The target is a serine/threonine protein phosphatase from Paenibacillus, possibly a single domain of it. Its site combines helices and strands, with aromatic and aliphatic side chains beside polar and charged ones.

Target sequence: MDERLNTVPCGFVSLTEELKIAEVNTTLLILLGYSEQTKLKGQPINLILSGPSRIFFNIYFTPLATLNNRVDEMFLTLQTTTGENLPVLLNAARHEINGGMRYECIVFPIRRQLEYEQQVNKAENAAVKAKYKLELLQASITHKQQIAAKLEEQIEQYDQDLLQKKLELEAIRVELAQLKRSSQTPGDRGNER

The starting design, a 63-residue minibinder with three helices: SPPRANLTRAEAYAVAAAEYRAGVRRMFPDLDDDEAERLADEYIGTGDFEEFFDFWRRHVLPL

Folding the sequences together gives this model.
Amino acid sequence: MDERLNTVPCGFVSLTEELKIAEVNTTLLILLGYSEQTKLKGQPINLILSGPSRIFFNIYFTPLATLNNRVDEMFLTLQTTTGENLPVLLNAARHEINGGMRYECIVFPIRRQLEYEQQVNKAENAAVKAKYKLELLQASITHKQQIAAKLEEQIEQYDQDLLQKKLELEAIRVELAQLKRSSQTPGDRGNER
Amino acid sequence: SPPRANLTRAEAYAVAAAEYRAGVRRMFPDLDDDEAERLADEYIGTGDFEEFFDFWRRHVLPL
């Protein structure tokens, strides 16, 4: 590794095609809390990424780097040896070296400047998050409304069936009353009739 | 899906969140659906996710 990379004030990491750490500079070791006798070489880059950053890195890093031969200003949260999260911006360039592809990455810890613009973006993102959650809830309500409508249709059918049975029972009651009057007419009570 | 270039910010957020959820399922294929959704929801609402979303809007959405 070029000795100048150990004196720059930004982190540097070189990754293999398999996204394993091939080289790191002293600055990145210090940022993460690793000694100069590092155990990072040969390890997957995921070792220094937080859980969510592993997911985002796996989704977007290689496709973007392949498409553009670079990745610009990717937000990641690195994980230090003490378990602390270190927010960074990563810039990477994809190079072919000796027949193999390498990703050479510069890592900048994030400085929060332009706090006003960040507050506006956070408010807009909060509104978007609320709208997204509302849409999920609305879809759930719509689904439950569909189930309720189907149940109401079933209840209506049962009510129609019940009405039909009541009408059938009333017809039987009328017929029984007629038979009772016939058996109590002059033929059955005809000793008086 | 709608073309990415014409999405509103809210639609873009929903797309980014859906891609993150798919990423959670791919990385943890043994989790059931409820646990995978819970894991994703723990992150999607955070400020760190909003920073990822800002990156996503600048560099993924235009593609």

All structures and outcomes here are computed, and nothing has been measured. Each variant makes substitutions in the running best binder, initially the starting design, and is compared with it.

## Variant 1: positions 17 and 50

Ala17→Pro/Glu50→Pro ranks far lower, and the binder cannot be placed reliably. Ala17 originally rests on the target's Tyr132, and Glu50 on its Asn125. Both sit in helices, which proline may disrupt because it lacks a backbone hydrogen-bond donor.

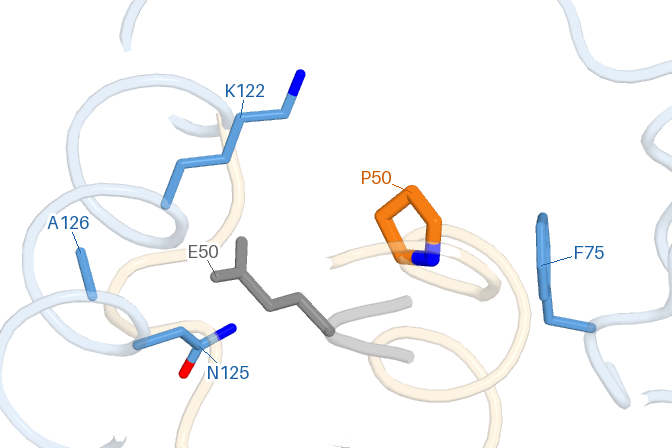
Glu50→Pro overlaid on the earlier pose near target Lys122 and Asn125, with the old side chain gray, the new one orange and target residues blue. Each close-up shows one of several predicted models, with close polar atoms joined by dashes; the text counts only contacts that most of the models share.

## Variant 2: positions 16, 43 and 58

With Ala16→Ile/Tyr43→Asn/Arg58→Ser, the design ranks much lower and its placement is uncertain. Of the replaced residues, only Tyr43 in helix 2 makes firm contact, against the target's Pro52 and Phe56. Exchanging that ring for a small amide is a plausible cause.

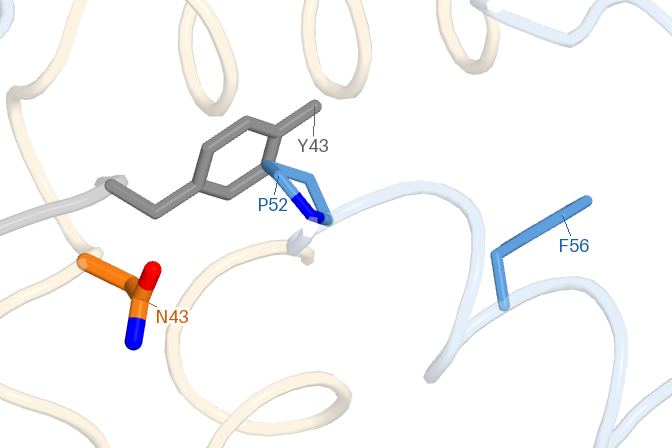
Tyr43→Asn beside target Pro52 and Phe56.

## Variant 3: positions 9, 23 and 49

Arg9→Gln/Gly23→Phe/Phe49→His also ranks far lower, with no dependable binding mode. Gln9 cannot keep arginine's salt bridge to target Glu124, Phe23 adds bulk near target Ile55 and Ile59, and His49 brings polarity where phenylalanine meets target Phe56. Any could be responsible.

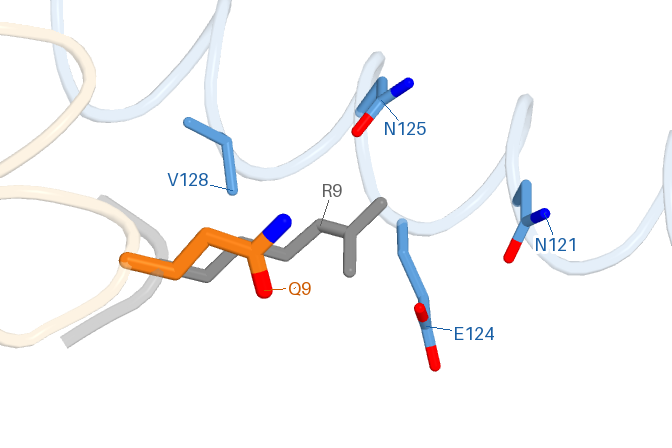
Arg9→Gln overlaid on the earlier pose near target Glu124, Asn125 and Val128.

## Variant 4: position 53

Phe53→His alone ranks much lower. Phenylalanine in helix 3 lies against the target's Asn125, whereas histidine finds no stable partner. The binder's Tyr13 also loses target Val128 and Lys129, and its Ala14 loses target Tyr132, suggesting that the larger, nonpolar ring helps seat helix 1.

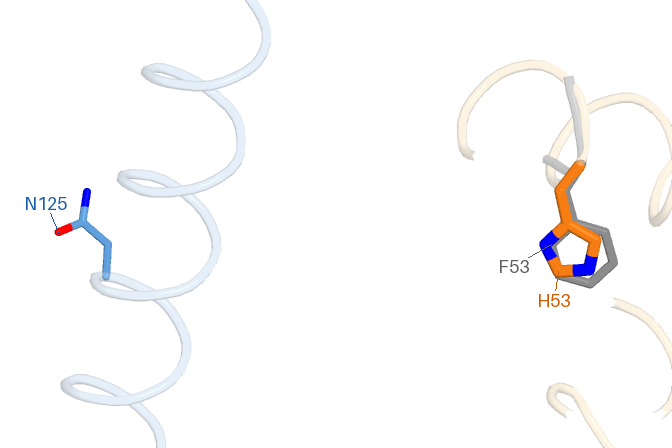
Phe53→His near target Asn125.

## Variant 5: positions 20, 53 and 59

Tyr20→Leu/Phe53→Leu/His59→Asn ranks far lower and leaves the complex poorly defined. Before the change, Tyr20 covers the target's Pro52, Ile55 and Phe56, Phe53 meets its Asn125, and His59 hydrogen-bonds to its Asp72 backbone. The smaller replacements may leave these surfaces underfilled.

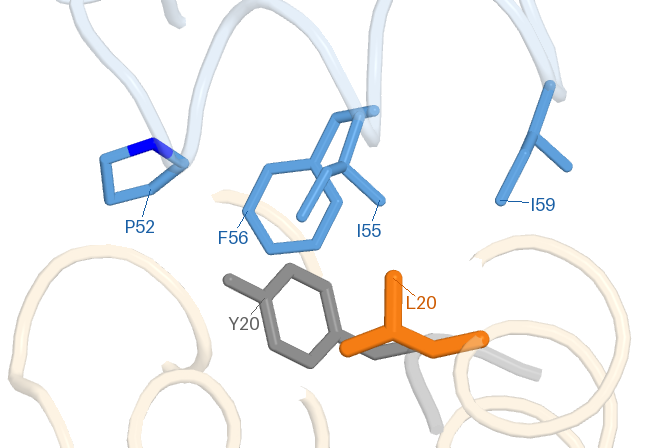
Tyr20→Leu beside target Pro52, Ile55 and Phe56.

## Variant 6: position 52

Phe52→Met ranks higher and becomes the running best. Methionine in helix 3 keeps the contact with target Phe56 and also reaches target Tyr60. Its flexible, hydrophobic chain probably fits against these aromatics better than a rigid ring does.

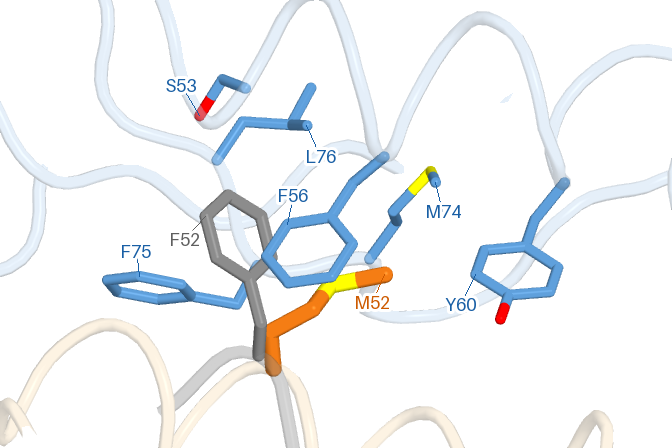
Phe52→Met beside target Phe56, Tyr60 and Phe75.

## Variant 7: positions 24, 49 and 52

For Val24→Lys/Phe49→Trp/Met52→Leu, the rank is far lower and no trustworthy pose emerges. Lys24 puts a charge where valine touches target Ile55. Trp49 and Leu52 remain hydrophobic but add bulk and branching where their predecessors meet target Phe56, so charge or shape could explain the drop.

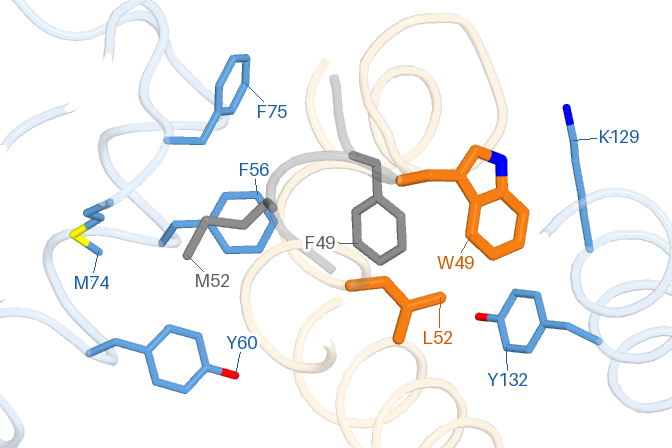
Met52→Leu and Phe49→Trp overlaid on the earlier pose near target Phe56, Tyr60 and Lys129.

## Variant 8: positions 10 and 58

Ala10→Glu/Arg58→Val ranks about level and is not kept. Where alanine only grazes the target's Val128 and Lys131, glutamate rests on the first and forms a salt bridge with the second. Val58 gives up arginine's faint contact with target Glu73. An exposed salt bridge may add little, since water competes for both charges.

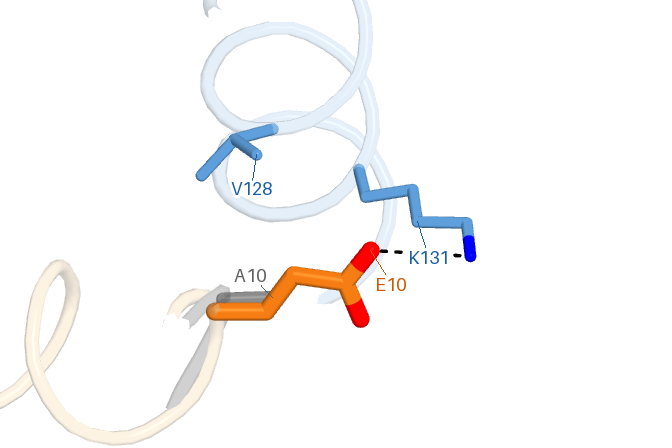
Ala10→Glu near target Val128 and Lys131.

## Variant 9: positions 27, 48 and 63

Met27→Leu/Asp48→Tyr/Leu63→His ranks much lower. Leu27 keeps target Ile55 but trades target Arg54 for Asn58, Tyr48 adds target Thr77 to Phe75, and His63 stays on target Leu67. Elsewhere, the binder gains contacts while its Tyr20 loses target Pro52. These shifts do not clearly explain the outcome.

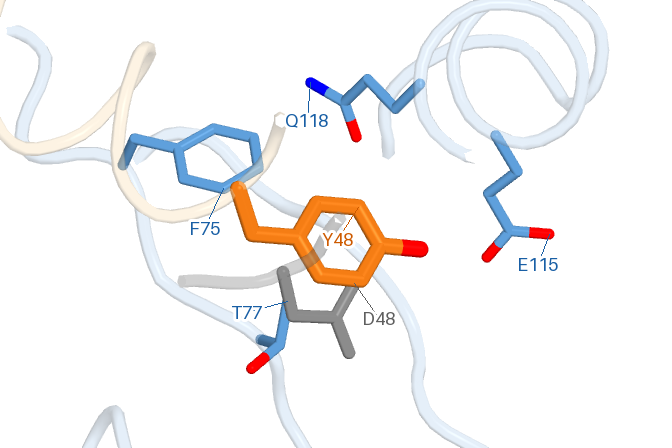
Asp48→Tyr beside target Phe75 and Thr77.

## Variant 10: positions 48, 50 and 52

The combination Asp48→Ser/Glu50→Leu/Met52→Tyr ranks far lower. Leu50 retains target Asn125, and Tyr52 retains target Phe56 and Tyr60. However, Ser48 scarcely reaches the target's Phe75, and the binder's Tyr20 again loses target Pro52. The shorter serine or the bulkier tyrosine may disturb the fit.

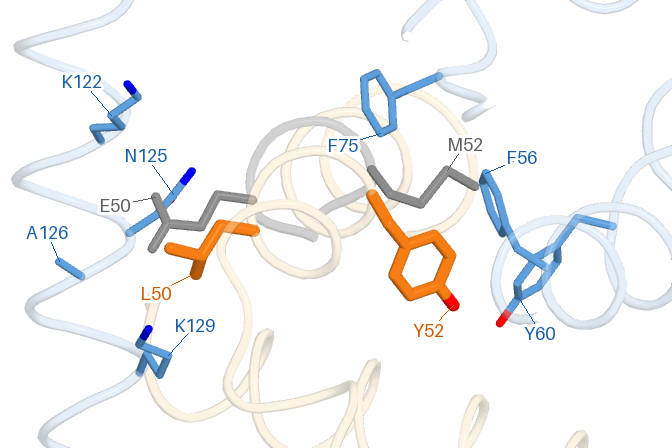
Met52→Tyr and Glu50→Leu near target Phe56, Tyr60 and Asn125.

## Variant 11: positions 19, 44 and 51

Glu19→Thr/Ile44→Phe/Glu51→Arg ranks much lower, without a credible docked structure. Threonine may be too short to keep Glu19's hydrogen bond to target Tyr60, and Arg51 reverses a charge beside target Phe75 and Gln118. Ile44 has no consistent target contact, so its replacement might act through the fold.

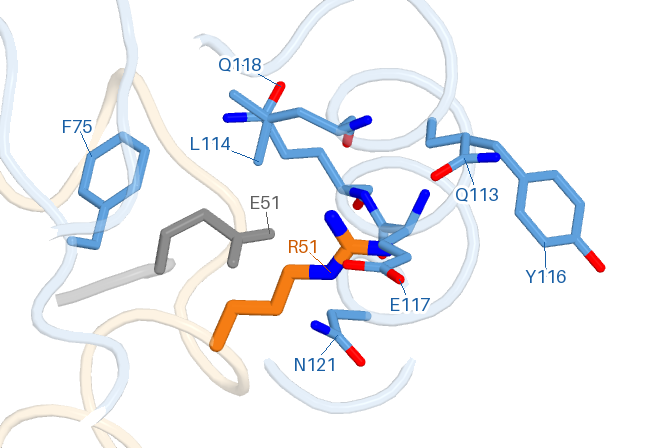
Glu51→Arg overlaid on the earlier pose near target Phe75 and Gln118.

## Variant 12: position 49

On its own, Phe49→Gln ranks far lower, and the binder's position becomes unclear. A polar amide replaces the ring lying against target Phe56. With histidine and tryptophan also appearing only in lower-ranking variants, this position may need both phenylalanine's size and its nonpolar surface.

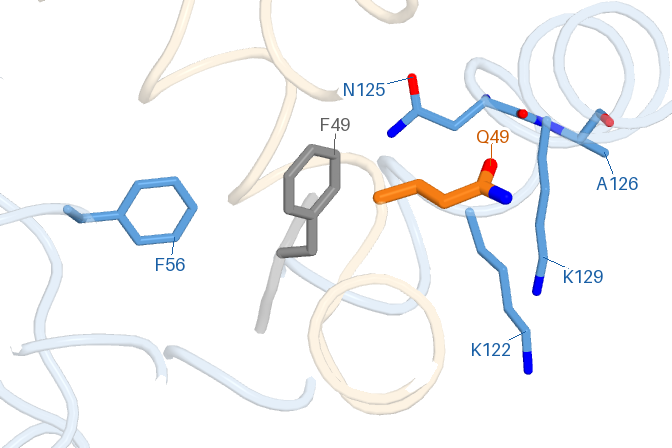
Phe49→Gln overlaid on the earlier pose near target Phe56, Asn125 and Lys129.

## Variant 13: position 20

Tyr20→Ile ranks much lower, again with uncertain placement. Isoleucine is hydrophobic, but its short, branched shape probably cannot replace a flat ring across the target's Pro52, Ile55 and Phe56. The earlier leucine variant fits this reading.

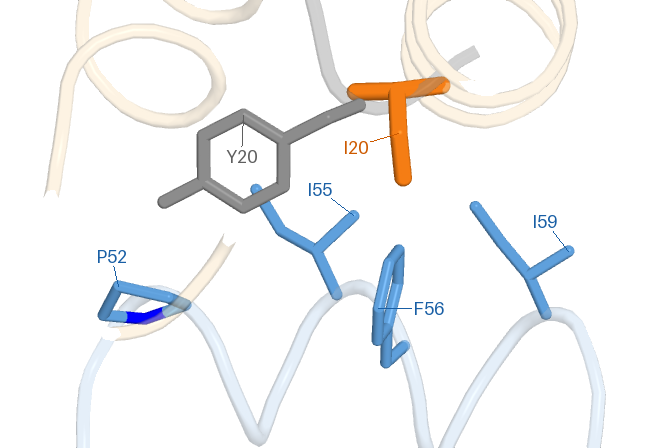
Tyr20→Ile beside target Pro52, Ile55 and Phe56.

## Variant 14: positions 10 and 20

Ala10→Ser/Tyr20→Phe ranks higher, and both substitutions are carried forward. Ser10, like alanine, only brushes target Val128 and Lys131. Phe20 keeps target Pro52 and Ile55 but releases Phe56, while the binder's Phe28 and Tyr43 gain target Ile55, and Tyr43 also gains target Gly51. Dropping the hydroxyl may allow a closer fit, though serine's share is unknown.

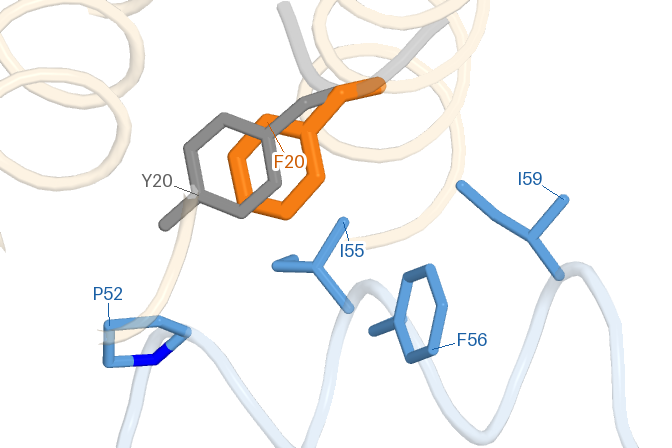
Tyr20→Phe beside target Pro52, Ile55 and Phe56.

## Variant 15: positions 16, 51 and 54

With Ala16→Phe/Glu51→Pro/Asp54→Arg, the design ranks higher and takes over as the running best. Phe16 reaches target Phe56 and Tyr60, where alanine makes no lasting contact. Pro51 keeps target Phe75, and position 54's hydrogen bond moves from target Asn125 to Asn121. The binder's Val60 gains target Leu64, while its Arg9 loses contacts with target Glu124, Asn125 and Val128. The new aromatic packing may explain the gain, but no substitution is tested alone.

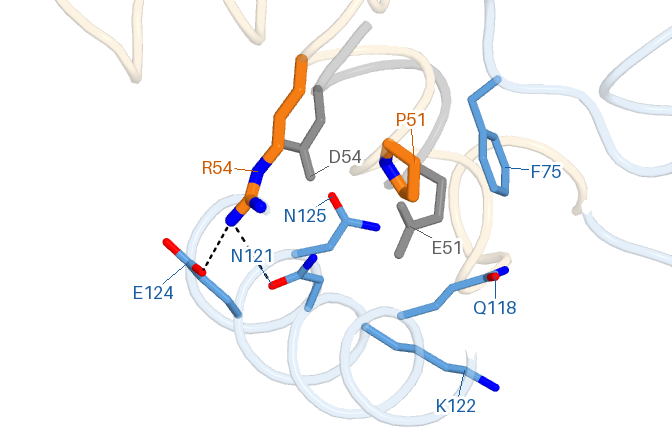
Glu51→Pro and Asp54→Arg near target Phe75, Asn121 and Asn125.

## Variant 16: position 50

Glu50→Leu leaves the rank essentially unchanged, so glutamate stays. It lies against target Asn121 and Asn125, whereas leucine only skims Asn121. These contacts seem dispensable, hinting that variant 10 suffered from its other substitutions, although the background differs.

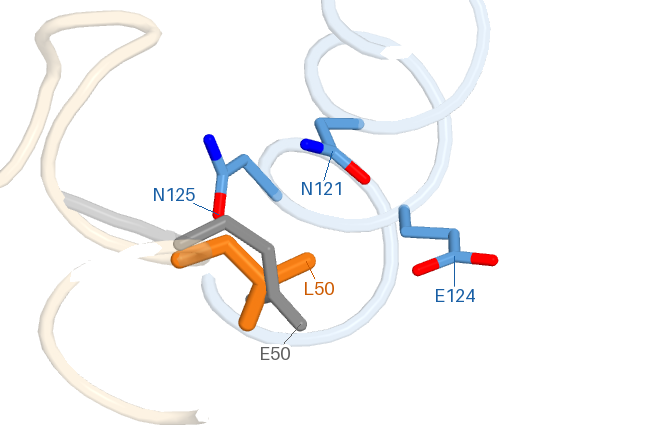
Glu50→Leu near target Asn121 and Asn125.

## Variant 17: positions 19 and 52

Glu19→Val/Met52→Val ranks far lower. Val19 touches target Ile59 but cannot hydrogen-bond to target Tyr60. Val52 keeps target Phe56 and Phe75 but loses methionine's reach to target Pro52. The binder's Phe16 also leaves target Tyr60, and its Asp48 leaves target Phe75 and Thr77, so the shorter side chains appear to loosen the surrounding interface.

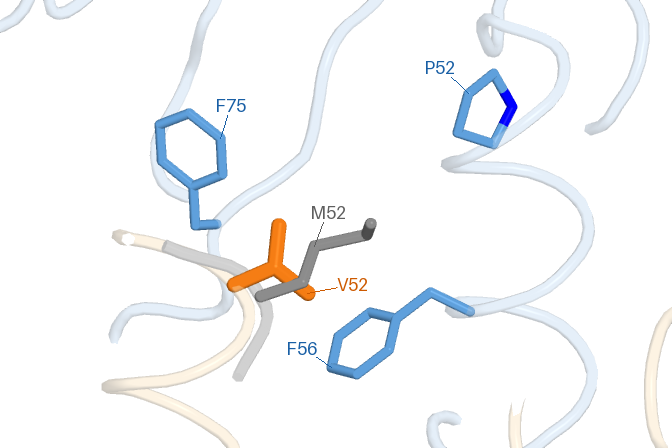
Met52→Val beside target Pro52, Phe56 and Phe75.

## Variant 18: position 47

Gly47→Pro ranks about the same and is not adopted. Glycine lightly touches target Gln118 and Lys122, and proline only Gln118. This early position in helix 3 seems peripheral, and proline is often tolerated near the start of a helix.

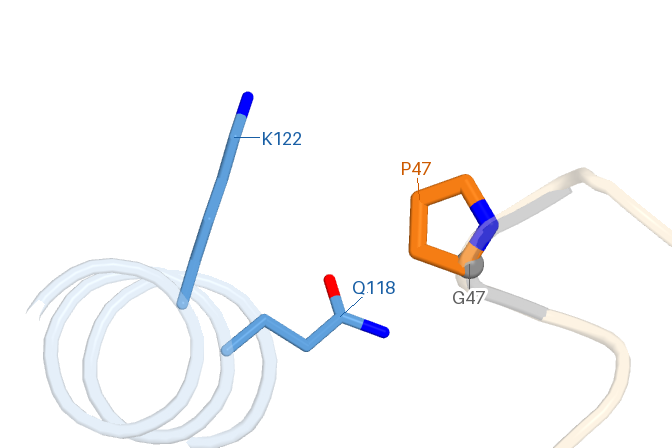
Gly47→Pro near target Gln118 and Lys122.

## What this target wants

The overall best is variant 15, carrying Ala10→Ser/Ala16→Phe/Tyr20→Phe/Glu51→Pro/Phe52→Met/Asp54→Arg. It ranks far higher than the starting design, and its interface is predicted with confidence.

Final sequence: SPPRANLTRSEAYAVFAAEFRAGVRRMFPDLDDDEAERLADEYIGTGDFEPMFRFWRRHVLPL

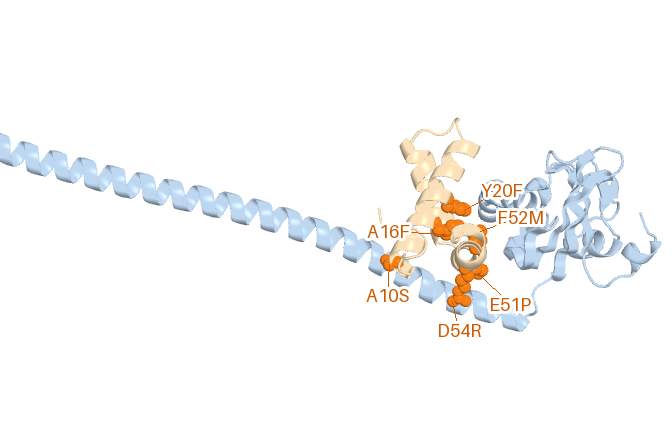
The final complex, with the target pale blue, the binder pale orange and side chains that differ from the start as orange spheres.

The predictions favor hydrophobic coverage of the target's Pro52, Ile55, Phe56, Tyr60 and Phe75. The binder supplies it with aromatic rings at 16, 20 and 43 and a flexible methionine at 52, flanked by Val24 and Met27. Its Phe55, Trp56, Val60 and Leu63, of which only Leu63 is ever varied, extend the interface toward target Leu64, Leu67 and Met74.

Among polar contacts, the favored design keeps hydrogen bonds from Glu19 and Trp56 to target Tyr60, from Asp48 to target Thr77 and Gln118, and from Arg54 to target Asn121. Binder positions 10, 47, 50 and 58 appear more tolerant.

The clearest predicted penalties come from a branched aliphatic residue at 20 and polar replacements for Phe49 or Phe53, even though these two phenylalanines are not among the final design's main contacts. Shortening Glu19, replacing Met52 with branched or bulky residues, and placing proline deep within a helix also look unfavorable, though that evidence comes from combined substitutions.